The target is an ArsC family reductase from Gammaproteobacteria.

Target sequence: MITVYGIKNCDTIKKARRWLEAHGIDYRFHDYRADGIDAALLNTFIAESGWQPLLNTRGTTWRKLDEATRNGITDAASAAALMTEMPAIIKRPLLCATGKPMLLGFSESSYQQFFDEV

Starting nanobody, numbered sequentially along the chain: QVQLVESGGGLVQAGGSLRLSCAASGRTSDLRIMGWYRQAPGKQRELVAAINSSGRTKYGDFVKGRFTISRGNAKNTVYLQMNSLSVEDTAVYYCAAHGLVPRPDNPGRLYWEVYWGQGTQVTVSS

Backbone model:
Amino acid sequence: MITVYGIKNCDTIKKARRWLEAHGIDYRFHDYRADGIDAALLNTFIAESGWQPLLNTRGTTWRKLDEATRNGITDAASAAALMTEMPAIIKRPLLCATGKPMLLGFSESSYQQFFDEV
Amino acid sequence: QVQLVESGGGLVQAGGSLRLSCAASGRTSDLRIMGWYRQAPGKQRELVAAINSSGRTKYGDFVKGRFTISRGNAKNTVYLQMNSLSVEDTAVYYCAAHGLVPRPDNPGRLYWEVYWGQGTQVTVSS
């Protein structure tokens, strides 16, 4: 099973989905806002990649947080709580397939590599 | 459907060598990656070695040059040559194959599939 996680109307999500569809690859899309996000899902992501790579700290969502909130994100638990409240702060897309490390972000070369390499 | 059959496991003394084989049968033309994983009691399954259709390889960090993955002439068989074995290499070794497989009901569509062998025990005695 292949799953793409993110937020439906994001440009990088649209590019990732178009790439998969153009290559005839079946996938499910999981929209954090429509389909939800819970602790079990986030714990799976964090266990695989750590919490720091999952946070988009270079985006406007992070920069608009007040300083106390930003300074409070110091571990997996605080990061997961923020991601639950504000799914837009999770790097997107996340590409997951059974038996493979998940892939953060989208490029045509990284998606091609994902299916051809370990 | 793809079936994977491992062979070559067994008991070996520390410092010794074993060669594992895995033969894939069935609809194997869609396979892109074949490889070996291992799992010791109480531990998570971990990558040992993998080889893709172009012959590029990847190894787990613990291998440290001791193991070599290779592919047979028919591309449906992979081998793992394991040298300089130690007690820490004791585990069940699983063959795995990964591919984008045509859907039975719509062959123009591909889905990601992973096939596993039953595993073969490797036991390294001190």

All structures and binding effects here are computed rather than measured, so they may be mistaken.

## Trial 1: L110V

Is the L110V variant a stronger binder?

Prediction: No, it binds about as well. This CDR3 residue makes backbone-to-backbone hydrogen bonds with the target's G24 and D26, which valine preserves. Added packing against target I25 and a hydrogen bond from binder Y37 to the backbone of target G99 bring no clear benefit. The starting sequence remains the working design.

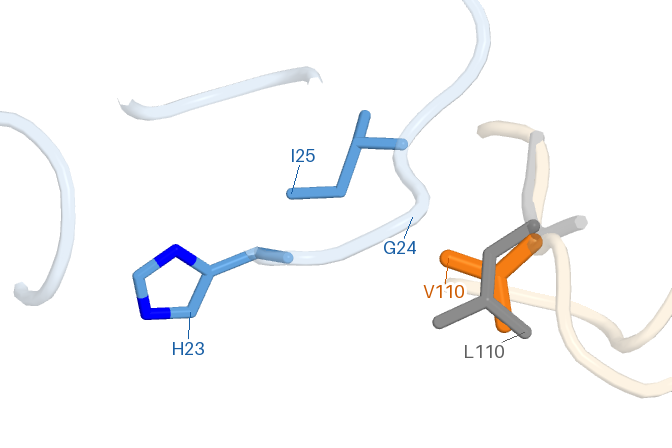
L110V beside target H23, G24 and I25, with the old side chain gray, the new one orange and target residues blue. Each close-up shows one of several predicted models, with close polar atoms joined by dashes; a bond that most other predictions lack is treated as absent in the text.

## Trial 2: R56S

Say we put R56S into the binder. Gain, loss, or no real change in binding?

Prediction: No real change. In CDR2, arginine lies against the target's E117 and forms a salt bridge with it, whereas serine only grazes target V118. Binder I33 also loses contact with E117. The salt bridge appears dispensable, but the working design keeps R56.

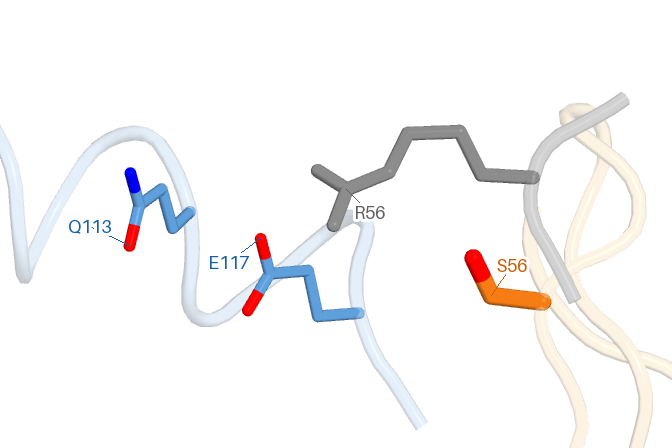
R56S with target Q113 and E117.

## Trial 3: L100F

Does L100F favour binding or disfavour it?

Prediction: Neither, it seems. Leucine and phenylalanine at this CDR3 position both rest against the target's I25 and F115. That hydrophobic patch apparently accepts either a branched or an aromatic nonpolar side chain. L100 stays.

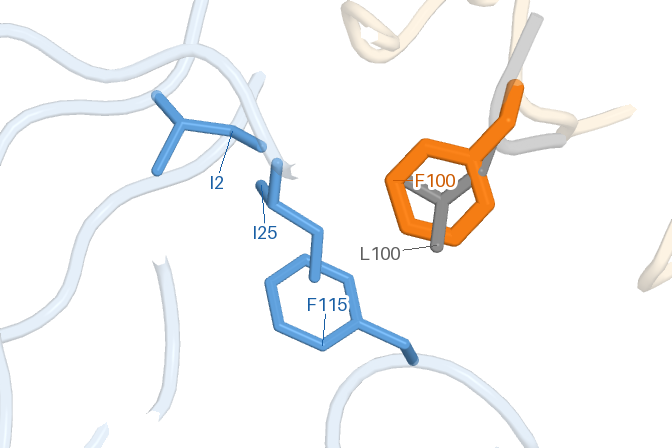
L100F with target I2, I25 and F115.

## Trial 4: W112N

Claim: the W112N variant binds better than the working design. Agree or disagree?

Prediction: Disagree; it binds far worse. This CDR3 tryptophan contacts the target's I2, A97, K100 and F115 and hydrogen-bonds to the backbone of target T98. With asparagine, the binder cannot be placed reliably on the target. A small polar group probably cannot replace the broad indole surface, and W112 is retained.

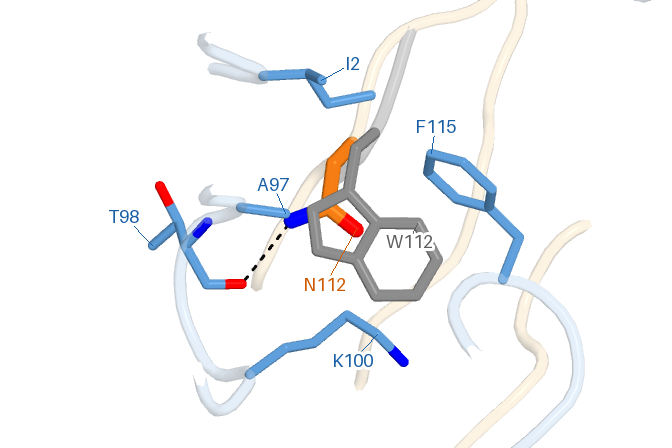
W112N with target I2, A97, T98, K100 and F115.

## Trial 5: Y111S

Should we expect Y111S to leave binding intact, or change it?

Prediction: Change it, for the better. The CDR3 tyrosine only brushes the target's D26, and serine makes no consistent contact, so the contacts do not explain the gain. Y111S enters the working design.

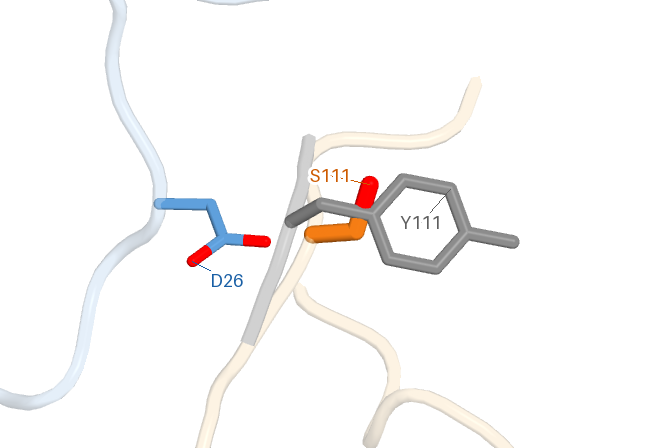
Y111S with target D26.

## Trial 6: L100Y

How would L100Y change the interaction with the target?

Prediction: It would weaken it greatly. Leucine sits against the target's I25 and F115, while the tyrosine variant has no dependable bound arrangement. Since phenylalanine is tolerated, the likely problem is tyrosine's hydroxyl, which adds length and polarity in a nonpolar spot. The working design keeps leucine.

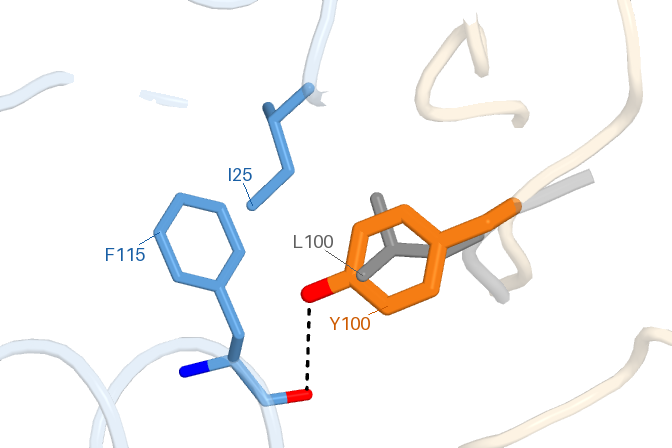
L100Y with target I25 and F115.

## Trial 7: N52F

Is the N52F variant a stronger binder?

Prediction: No, it is a much weaker one. In CDR2, asparagine hydrogen-bonds to the backbone of the target's D116. Phenylalanine cannot, and leans on target E117 and V118 instead. Binder A50 and K58 lose contact with V118, while binder W112 trades target F115 for V118. The ring seems both to cost a hydrogen bond and to disturb its neighbours. N52 stays.

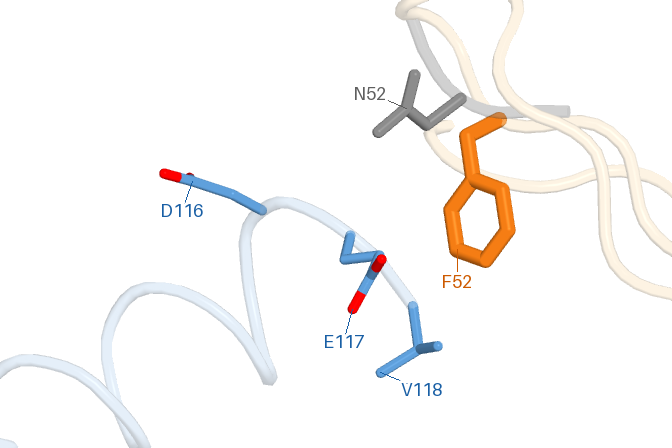
N52F with target D116, E117 and V118.

## Trial 8: G108R

Suppose we introduce G108R. Gain, loss, or no real change in binding?

Prediction: No real change. Glycine and arginine alike only skim the target's G24, suggesting that this CDR3 position is peripheral. Binder R56 loses its packing against target E117 at no evident cost. The substitution is not carried forward.

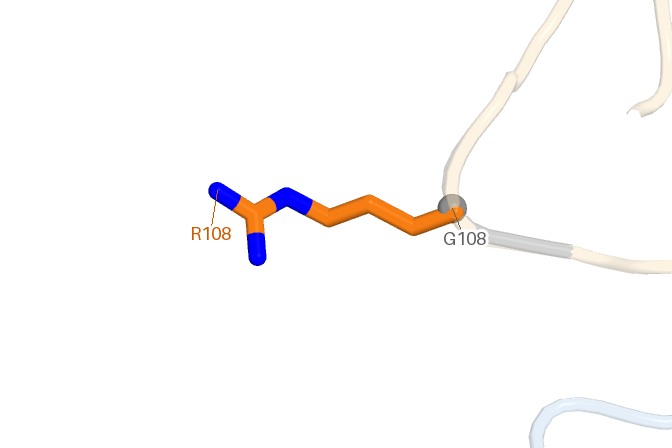
G108R, with no target residue near enough to be drawn.

## Trial 9: K58Q

Does K58Q favour binding or disfavour it?

Prediction: Favours it. The CDR2 lysine touches only V118, the target's last residue. Glutamine keeps that contact, reaches target E117 and hydrogen-bonds to the V118 backbone, which plausibly explains the gain. Elsewhere, binder R103 gains packing against target D26, and binder H98 loses contact with target G99. K58Q joins Y111S in the working design.

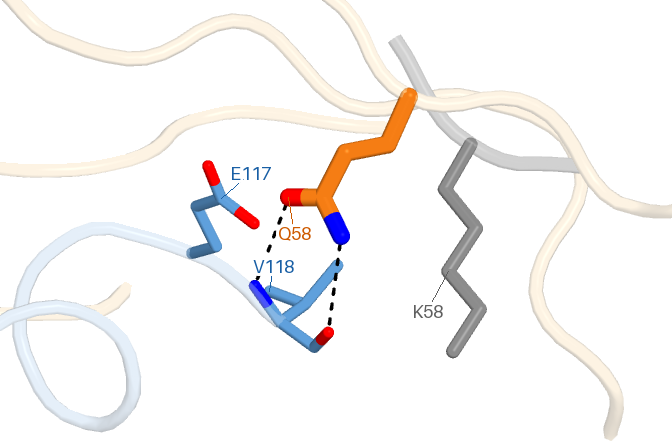
K58Q with target E117 and V118.

## Trial 10: V114L

Claim: V114L makes a better binder than the working design. Agree or disagree?

Prediction: Disagree; it is about equal. Either side chain at this CDR3 position meets the target's T98, and leucine's extra carbon finds no new partner. Binder H98 regains contact with target G99 without a clear benefit. V114 remains.

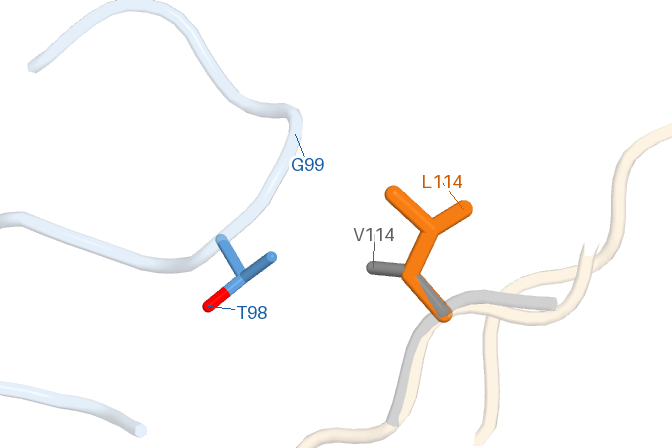
V114L with target T98 and G99.

## Trial 11: R56K

Should we expect R56K to leave binding intact, or change it?

Prediction: Leave it intact. Lysine preserves the positive charge and the salt bridge to the target's E117, and adds packing against it. Together with the serine result, this suggests a tolerant position. Arginine is kept.

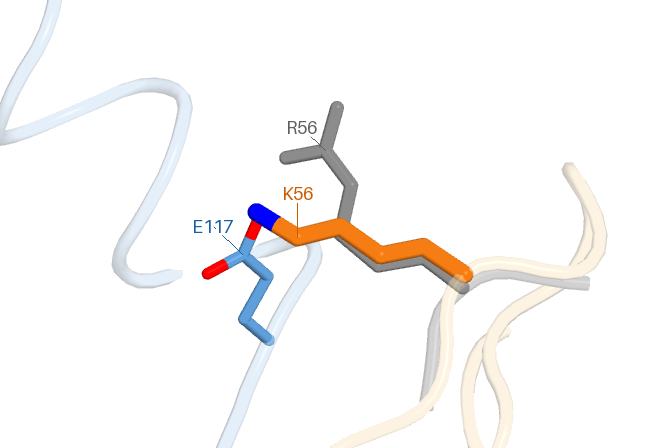
R56K with target E117.

## Trial 12: L100S

How would L100S change the interaction with the target?

Prediction: It would weaken it severely. Leucine covers the target's I25 and F115, but with serine no convincing complex emerges. Serine is probably too small and polar for this patch, consistent with a need for nonpolar contact. L100 stays.

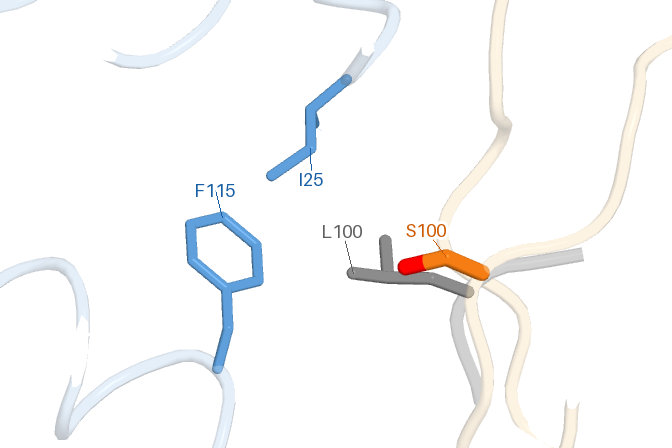
L100S with target I25 and F115.

## Trial 13: Q58D

Is the Q58D variant a stronger binder?

Prediction: No, it is far weaker. Glutamine's packing against the target's E117 and V118 and its backbone hydrogen bond give way to a faint touch on V118. Aspartate is shorter, cannot donate that bond and may be repelled by the target's acidic tail. Binder L110 also loses packing against target G24, and new contacts from binder Y37 and H98 to target G99 do not compensate. Q58 is retained.

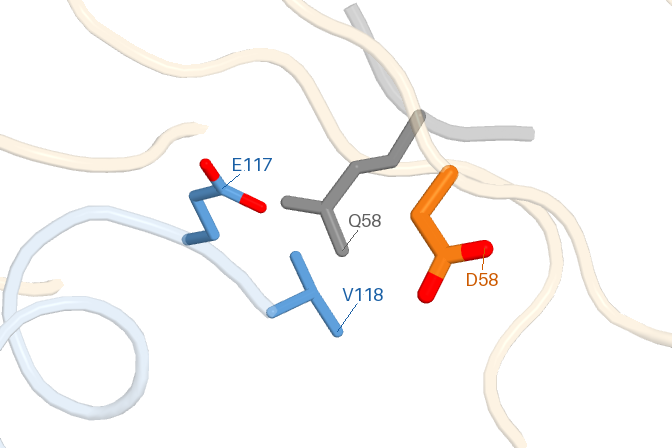
Q58D with target E117 and V118.

## Trial 14: H98F

Say we build H98F into the binder. Gain, loss, or no real change in binding?

Prediction: Gain. In the working design, this CDR3 histidine contacts the target's V118. Phenylalanine spans both V118 and target G99, and its less polar ring probably suits the valine better. H98F is carried forward with Y111S and K58Q.

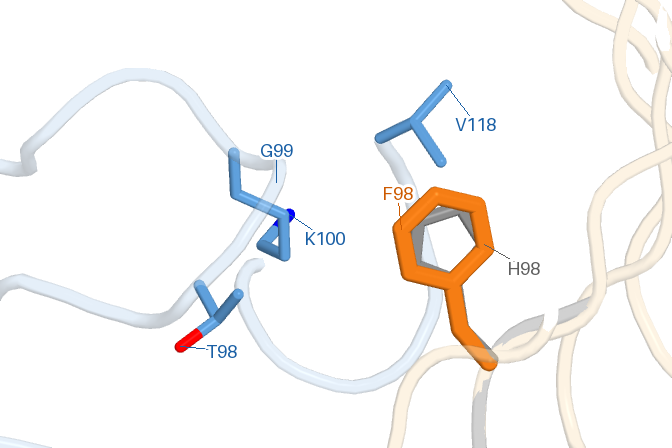
H98F with target T98, G99, K100 and V118.

## Trial 15: R32Y

Does R32Y favour binding or disfavour it?

Prediction: Disfavours it. The CDR1 arginine forms a salt bridge with the target's D116, while uncharged tyrosine finds no lasting partner. Binder L110 also loses packing against target G24. This charge pair seems to matter more than the one at binder position 56, and R32 stays.

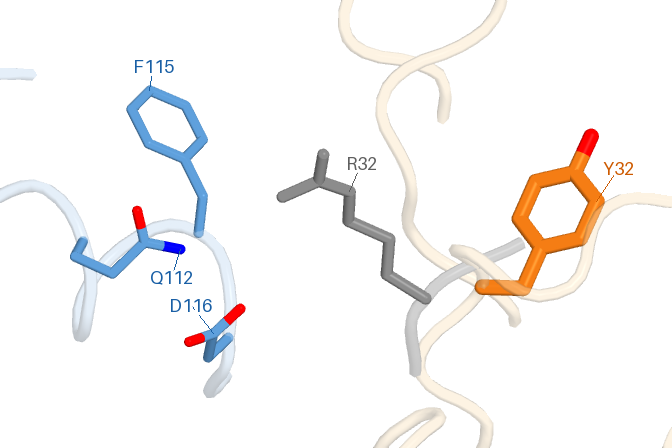
R32Y with target Q112, F115 and D116.

## Trial 16: W112M

Claim: the W112M variant binds better than the working design. Agree or disagree?

Prediction: Disagree; it binds much worse. Methionine still reaches the target's I2, K100 and F115, but loses tryptophan's packing against A97 and T98 and the hydrogen bonds to the backbone of target M1 and T98. Binder R32, L100 and V114 also lose their respective contacts with target D116, I25 and T98. Hydrophobicity alone appears insufficient, so W112 is kept.

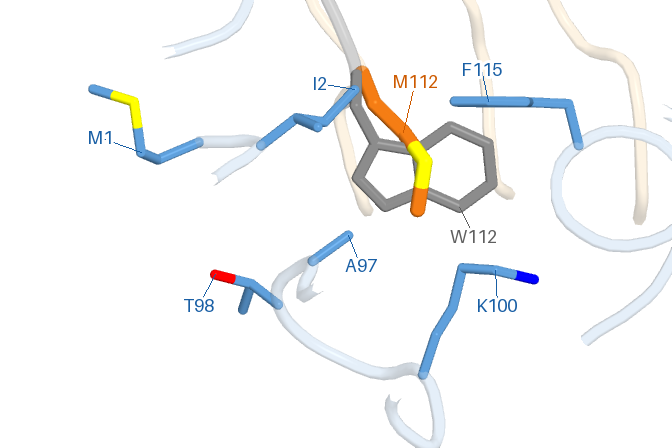
W112M with target M1, I2, A97, T98, K100 and F115.

## Trial 17: N52R

How would N52R change the interaction with the target?

Prediction: It would weaken it sharply. Arginine gains packing and a salt bridge with the target's E117, but gives up the hydrogen bond to the D116 backbone and brings its positive charge near target K100. Binder R32 loses its salt bridge and binder I33 loses target D116 and V118, although binder F98 gains target T98. As with phenylalanine, a large residue seems to disrupt a site suited to compact asparagine. N52 stays.

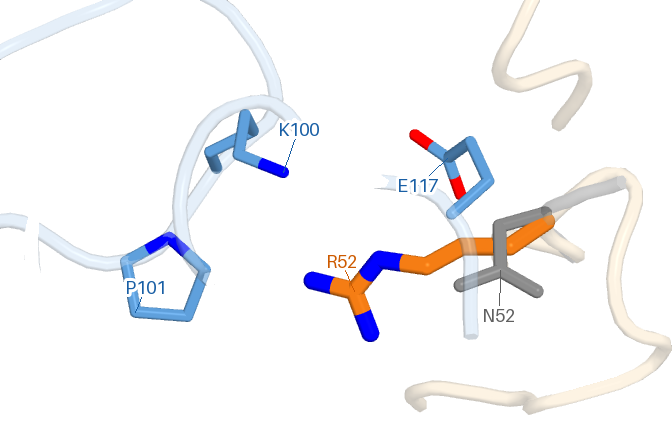
N52R with target K100, P101 and E117, the old binder superimposed on the new pose.

## What the target wants

The best design is K58Q+H98F+Y111S, predicted to bind far better than the starting nanobody, with a confidently modelled interface.

Final sequence: QVQLVESGGGLVQAGGSLRLSCAASGRTSDLRIMGWYRQAPGKQRELVAAINSSGRTQYGDFVKGRFTISRGNAKNTVYLQMNSLSVEDTAVYYCAAFGLVPRPDNPGRLSWEVYWGQGTQVTVSS

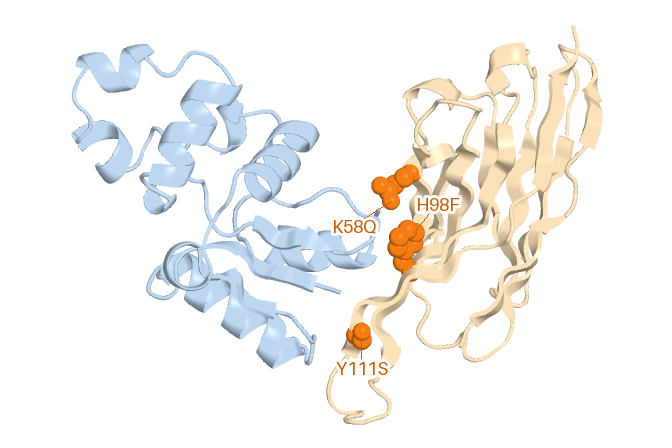
The whole final complex, with the target pale blue, the binder pale orange and side chains that differ from the start as orange spheres.

The predictions favour a hydrophobic core in the binder's CDR3. They call for tryptophan at 112, covering the target's I2, A97, T98, K100 and F115, and for a nonpolar leucine or phenylalanine at 100, facing target I25 and F115. Phenylalanine is preferred to histidine at binder position 98, against target G99 and V118.

Along the target's tail, they favour specific polar partners: binder R32 for the charge of D116, N52 for the D116 backbone and Q58 for the V118 backbone. Serine is preferred to tyrosine at binder position 111 for reasons the contacts leave open. Binder positions 56, 108, 110 and 114 tolerate the substitutions tried, with no clear predicted gain.

In the binder, the predictions argue against replacing W112, putting a hydroxyl-bearing residue at 100, adding bulk at 52, placing aspartate at 58 or removing the positive charge at 32.